Biochemist: The target is the ribonuclease P protein component from Tsuneonella.

Target sequence: MTVQTIRKRADFLAANRGVRVARPGFILLAHPNGGRGKRFGITVTKRVGNAVVRNRMKRRFRELLRDALPSEGLADHDHVLIGRDGGIERDFSALREELGVALARAAKGQGDPPRRRARNR

Starting minibinder, 68 residues: DEEEDEEFAEVAKEVIADVEEAADEGPELYEDYILILASMFEGMDEEDYPPEIQRLAQRARELIDEAQ

Backbone model:
């Protein structure tokens, strides 16, 4: 199964309407994309670090997503990782495990931050 | 296009509201929403967007600056 990158800024930003799952190294956004297969995007803002730090994190996250999404990605979803400070020096195997947890939660619609069930809707 | 800009504006307003609400709930949640907001406007050339989006970008910048 081929995993593609998100090309349009509008599609990239629309992922913010999806499920959000925060992990120590990143925030995952997962959003239905109207039948375009599994796609991914990566954002690492200036709040995380300089260009060297950001480019390294983007490379590591790309490897992470290409490894995980074929088997664990959500069908016909856009998956965006937003880098966090905790991801800069984080072990790759820890990031991979965390992404697996995040994808499983997203598949169940269990977004973060978790809300207490006692809240009325 | 106009539909995409409207969708972006709606999402931005929702995330801004989430930031404002999270300020009352706790610092970890607040920082997450600030990061999400920052990611939405990362690398944006504001001049290419309608006035409403330019105003949202300014509001986002204010909130992000306050979080530093």

Structural biologist: The structures and binding effects, however plausible, are all computed rather than measured.

Biochemist: In the binder's third helix, I64 only grazes target R47. Does I64D favour binding or disfavour it?

Structural biologist: Neither, the prediction suggests. The aspartate forms a salt bridge with R47, but the pose shifts. Binder E7 gains a bridge to target K8, while binder V11 leaves target N16 and R17. Gains and losses may cancel, and the starting design remains our reference.

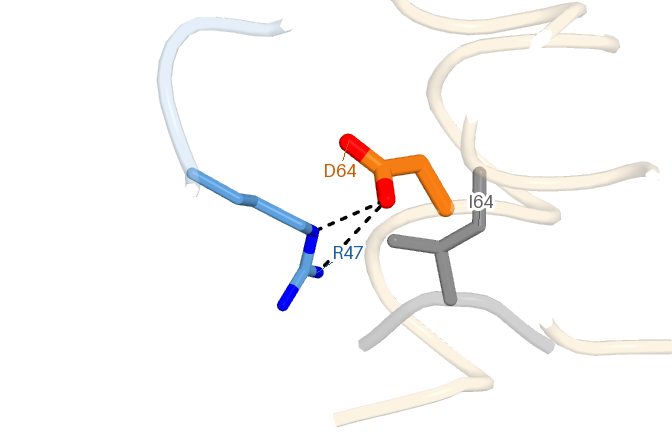
I64D beside target R47, with the old side chain gray, the new one orange and target residues blue. Throughout, dashed lines are the polar contacts of just the one model drawn; a bond that most other predictions lack is treated as absent in the text.

Biochemist: F8, in the binder's first helix, rests against target L13. Is F8R beneficial, detrimental, or neutral?

Structural biologist: Beneficial, as modelled. Arginine keeps the L13 contact, though it sits near the like charge of target R9. Binder E3 gains a salt bridge to target K8, while binder M40 loses a backbone hydrogen bond to R9. These mixed changes don't clearly explain the gain. This mutant becomes the reference.

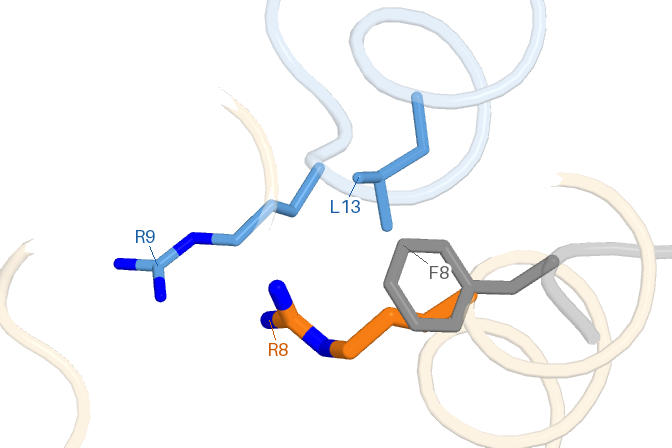
F8R with target R9 and L13.

Biochemist: The binder's loop residue E42 lies against target T45 and K46 and hydrogen-bonds to the K46 backbone. What's the verdict on E42Y?

Structural biologist: Unfavourable: much weaker predicted binding, with no reliable placement of the binder. A bulky, neutral ring probably fits poorly where a carboxylate met the backbone.

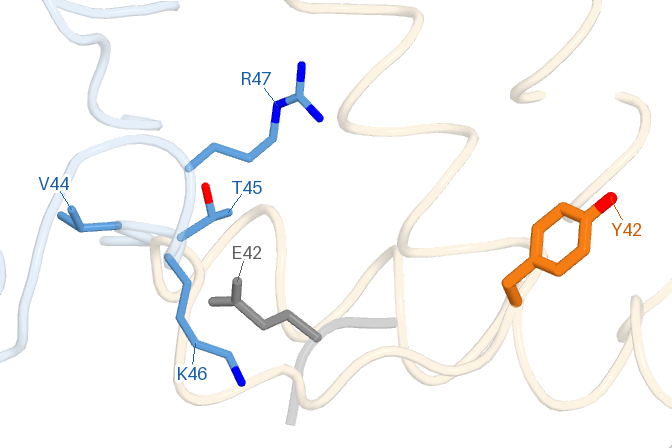
E42Y with target V44, T45, K46 and R47.

Biochemist: E14, in the binder's first helix, forms salt bridges with target R17 and R115. Is E14F an upgrade?

Structural biologist: No, more of a predicted sidegrade, so it isn't kept. The ring only brushes target N16, R20 and R119. Binder E21 gains a bridge to target R116, which may offset the lost pairings.

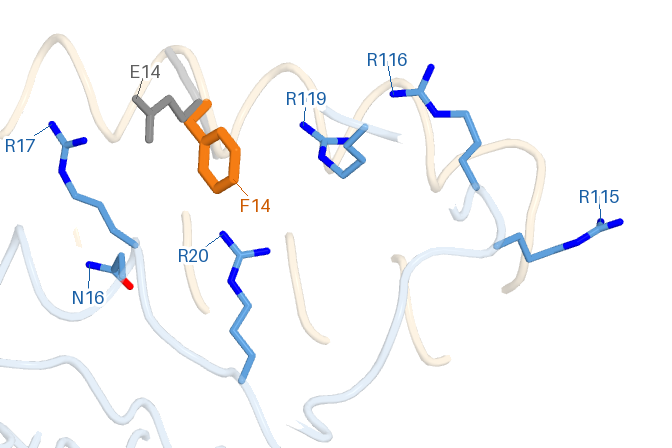
E14F among target N16, R17, R20, R115, R116 and R119.

Biochemist: Binder D24, further along that helix, has no lasting contact with the target. What's the binding outcome of D24R?

Structural biologist: A computed improvement, and it joins F8R in the reference. The arginine finds no steady partner either. Binder L29 now meets target D112, and binder E14 loses its bridge to target R115, but the contacts offer no clear explanation.

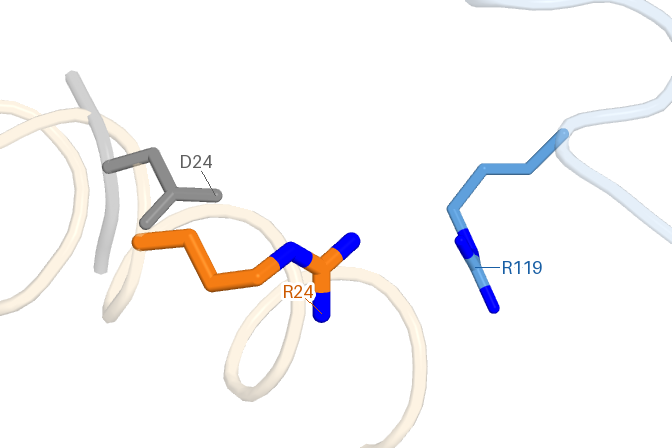
D24R with target R119.

Biochemist: Binder D18, also in the first helix, makes a salt bridge with target R20. What would you expect from D18N?

Structural biologist: Expect much weaker binding. Asparagine merely skims target R116, and the bridge from binder E10 to target R17 also goes, although binder E31 gains one to target R47. Since the replacement keeps the size but removes the charge, pairing with R20 probably matters.

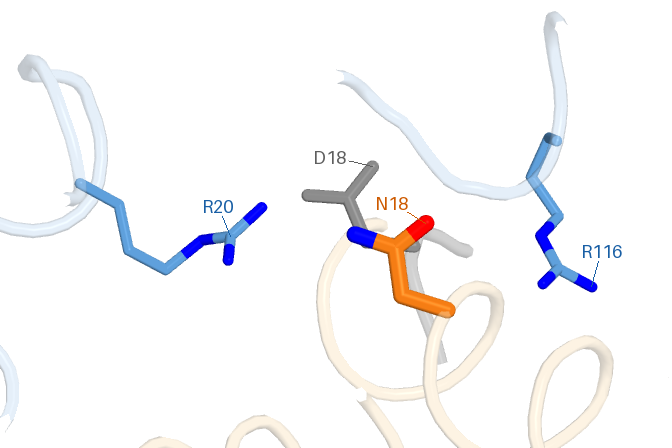
D18N with target R20 and R116.

Biochemist: S39, in the binder's second helix, has a backbone hydrogen bond with target R9. Does S39Q favour binding or disfavour it?

Structural biologist: Strongly disfavours it, in the prediction. Glutamine hydrogen-bonds to target N16 and leans on target T43, while binder E10 loses its bridge to target R17. The longer side chain may disturb the surrounding fit despite finding partners of its own.

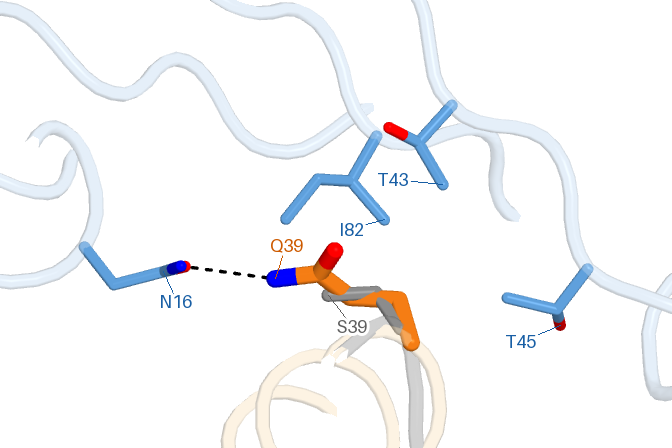
S39Q among target N16, T43, T45 and I82.

Biochemist: Binder L35, on the same helix, nestles against target I27, I82 and R84. Choose a label for L35K: beneficial, detrimental, or neutral.

Structural biologist: Detrimental, by a large computed margin, and no dependable bound arrangement emerges. Lysine would bring a positive charge against two hydrophobic isoleucines and an arginine, probably a costly substitute for leucine's nonpolar packing.

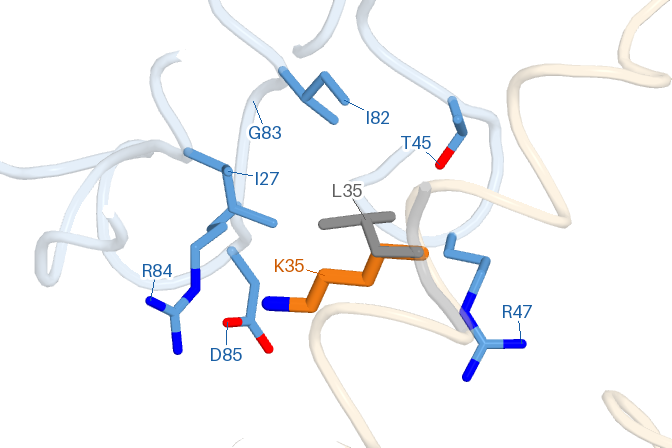
L35K with target residues including I27, I82 and R84.

Biochemist: In the binder's first helix, V15 makes only glancing contact with target N16 and R20. What's the verdict on V15Y?

Structural biologist: Unfavourable: weaker modelled binding. Tyrosine lies against N16 and hydrogen-bonds to its backbone and to R20. Binder Y33 also gains a hydrogen bond to R20, but binder D18 loses its salt bridge there. The new bonds may not repay that loss, consistent with D18N.

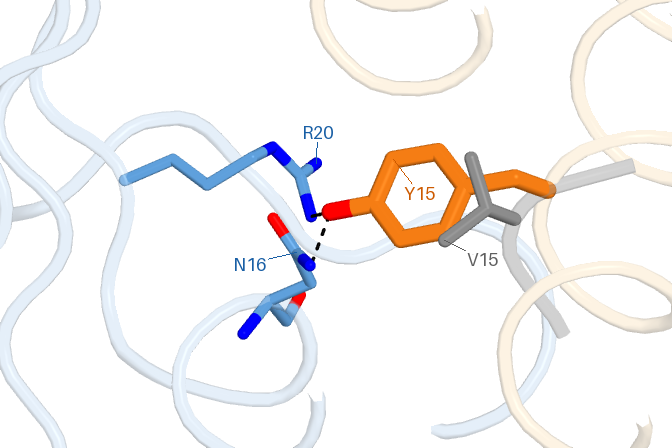
V15Y with target N16 and R20.

Biochemist: D32, in the binder's second helix, touches target I27 and pairs with target R84, near the like charge of target D112. Is D32E an upgrade?

Structural biologist: No, a large predicted downgrade, leaving the binder's position uncertain. The charge is unchanged, so the extra methylene may misalign the carboxylate with R84 or push it toward D112.

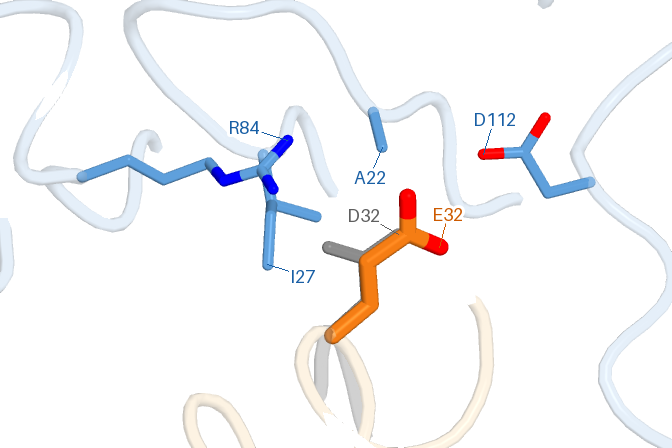
D32E among target A22, I27, R84 and D112.

Biochemist: One helical turn along, binder I36 sits against target N16, R20 and I82. What's the outcome of I36V?

Structural biologist: A steep reduction in predicted binding, without a trustworthy pose. Valine is only one carbon smaller, which suggests this spot needs isoleucine's full reach.

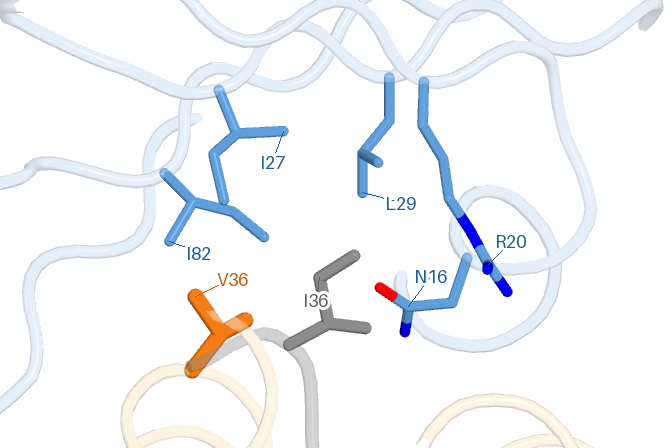
I36V among target N16, R20, I27, L29 and I82.

Biochemist: Binder Y33, also in the second helix, lies against target R20. What would you expect from Y33W?

Structural biologist: Expect far weaker binding. The complex is too uncertain to read new contacts from, but the larger indole may not fit where tyrosine meets the arginine.

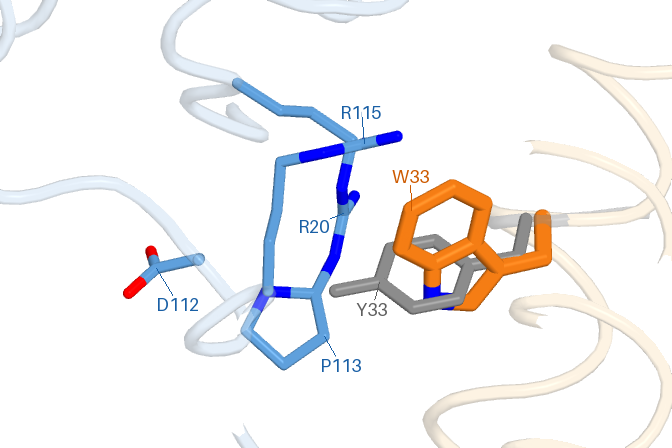
Y33W with target R20, D112, P113 and R115.

Biochemist: Return to binder D32, touching target I27 and bridging to target R84 near target D112. Does D32L favour binding or disfavour it?

Structural biologist: Heavily disfavours it, as computed, with no settled pose. Leucine might suit I27 and would remove any repulsion from D112, but it gives up the salt bridge, which seems to matter more.

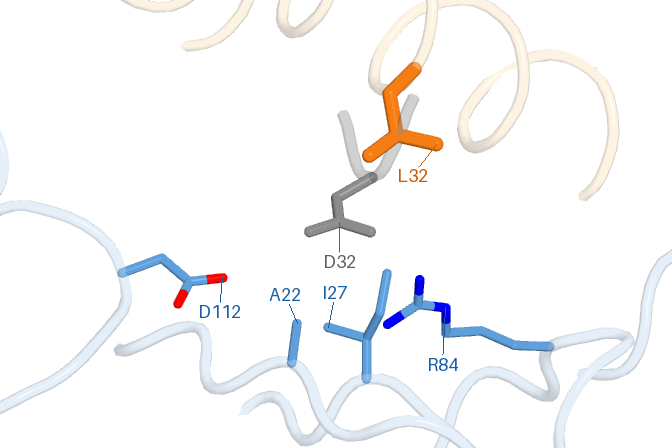
D32L among target A22, I27, R84 and D112.

Biochemist: The binder's loop still has E42 against target T45 and K46, bonded to the K46 backbone. Is E42D beneficial, detrimental, or neutral?

Structural biologist: Beneficial, by prediction. Aspartate keeps the T45 contact and the hydrogen bond, though not the packing against K46, and binder I36 gains contact with target I27 and L29. The shorter acid may let the second helix seat more snugly. The reference now carries F8R/D24R/E42D.

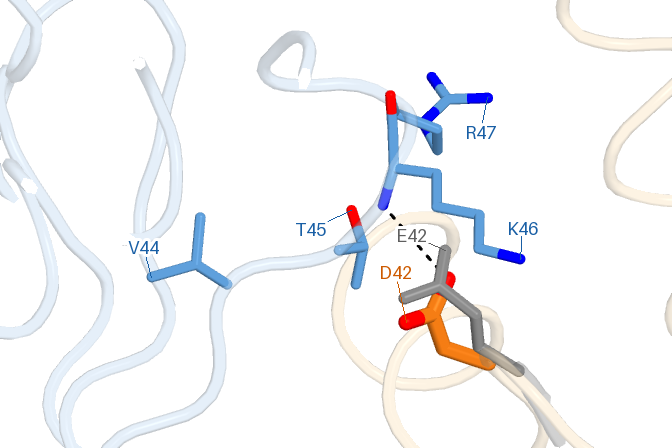
E42D with target V44, T45, K46 and R47.

Biochemist: In this reference, binder D32 still meets target I27 and pairs with target R84. What's the verdict on D32K?

Structural biologist: Unfavourable: far weaker predicted binding, and no credible placement. Lysine would probably repel R84. Together with the glutamate and leucine mutants, this suggests the position needs both negative charge and short reach.

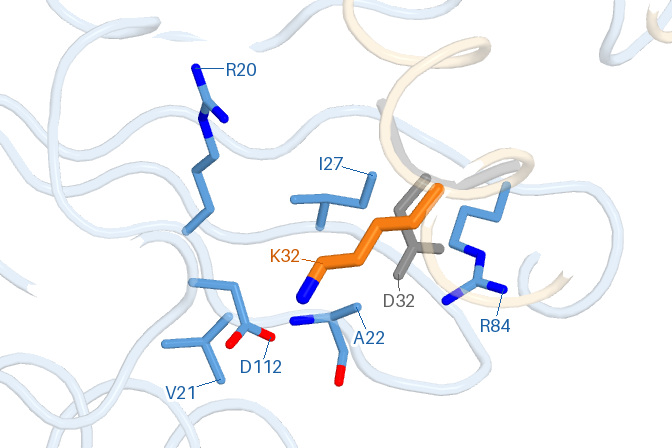
D32K with target residues including I27, R84 and D112.

Biochemist: E4, early in the binder's first helix, rests on target R9. Is E4S an upgrade?

Structural biologist: No, a severe downgrade in the modelling, with the bound arrangement unresolved. Serine loses both reach and a negative charge near R9, though that contact hardly explains so large an effect.

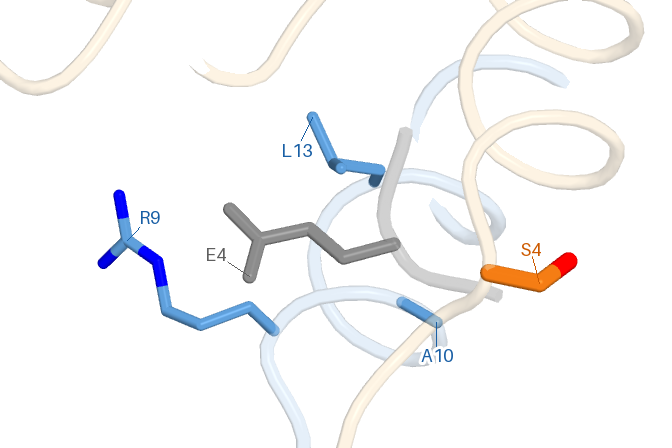
E4S with target R9, A10 and L13.

Biochemist: With E42D in place, binder Y33 still leans on target R20. What's the outcome of Y33W now?

Structural biologist: Again a large reduction in computed binding, with no reliable pose. The loop replacement apparently does nothing to accommodate the bigger ring.

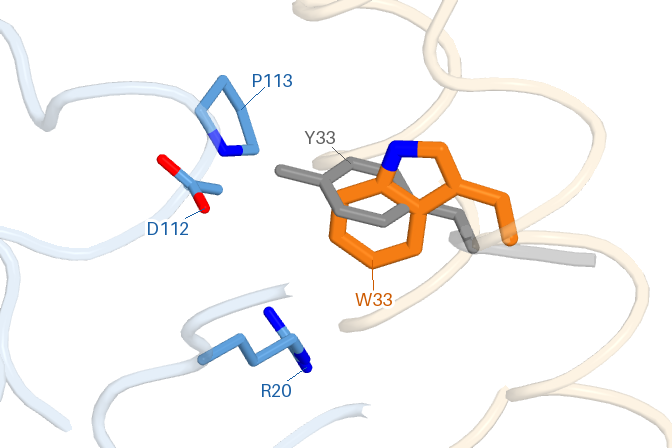
Y33W with target R20, D112 and P113.

Biochemist: Binder E14 now lies along target R17 and forms a salt bridge with it. What would you expect from E14F on this reference?

Structural biologist: Expect roughly unchanged binding, so glutamate stays. Phenylalanine only grazes target N16, R17 and R20. The bridge seems dispensable, perhaps because binder E7 also pairs with R17 in the reference.

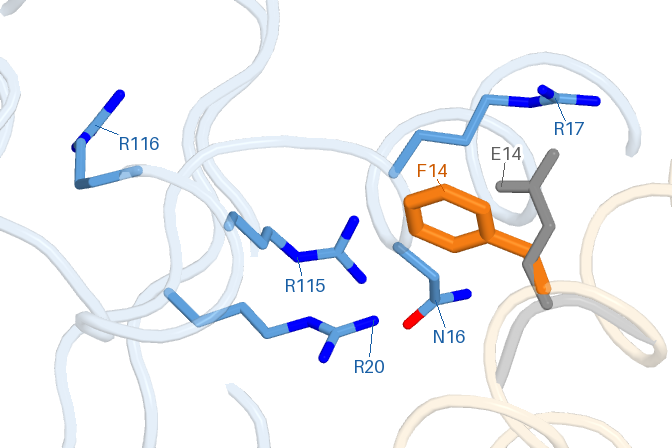
E14F among target N16, R17, R20, R115 and R116.

Biochemist: Which design comes out best overall?

Structural biologist: The F8R/D24R/E42D mutant. It is predicted to bind far better than the starting design, and its interface is modelled with confidence.

Final sequence: DEEEDEERAEVAKEVIADVEEAAREGPELYEDYILILASMFDGMDEEDYPPEIQRLAQRARELIDEAQ

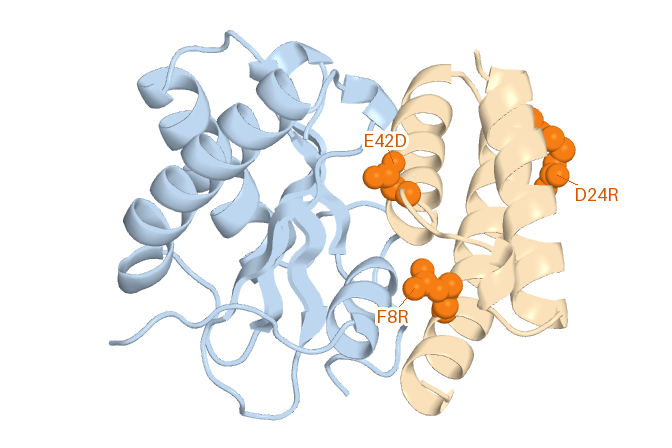
The whole final complex, with the target pale blue, the binder pale orange and the F8R/D24R/E42D side chains as orange spheres.

Biochemist: So what does this target want from a binder?

Structural biologist: The predictions favour a closely fitted hydrophobic centre with well-placed acids around it. The binder's second helix supplies that centre: L35 and I36 cover target I27 and I82, and binder M40 meets target L13 and N16. Alongside them, the binder does better with a small serine than glutamine at 39, and with tyrosine than tryptophan at 33.

Around the centre, the favoured binder acids are D18 for target R20, D32 for target R84, and D42 for the backbone of target K46. Binder E4, by target R9, is also worth keeping. Arginine is favoured at binder positions 8 and 24, though the reasons are unclear.

The predictions argue against putting a positive charge at binder position 35, trimming 36, adding bulk at 15, 33, 39 or 42, or neutralising 18 or 32. Even a conservative replacement needs care, since the length of an acid matters at both 32 and 42. Nor are all salt bridges equal: adding one at binder position 64 or removing those at 14 leaves predicted binding about the same.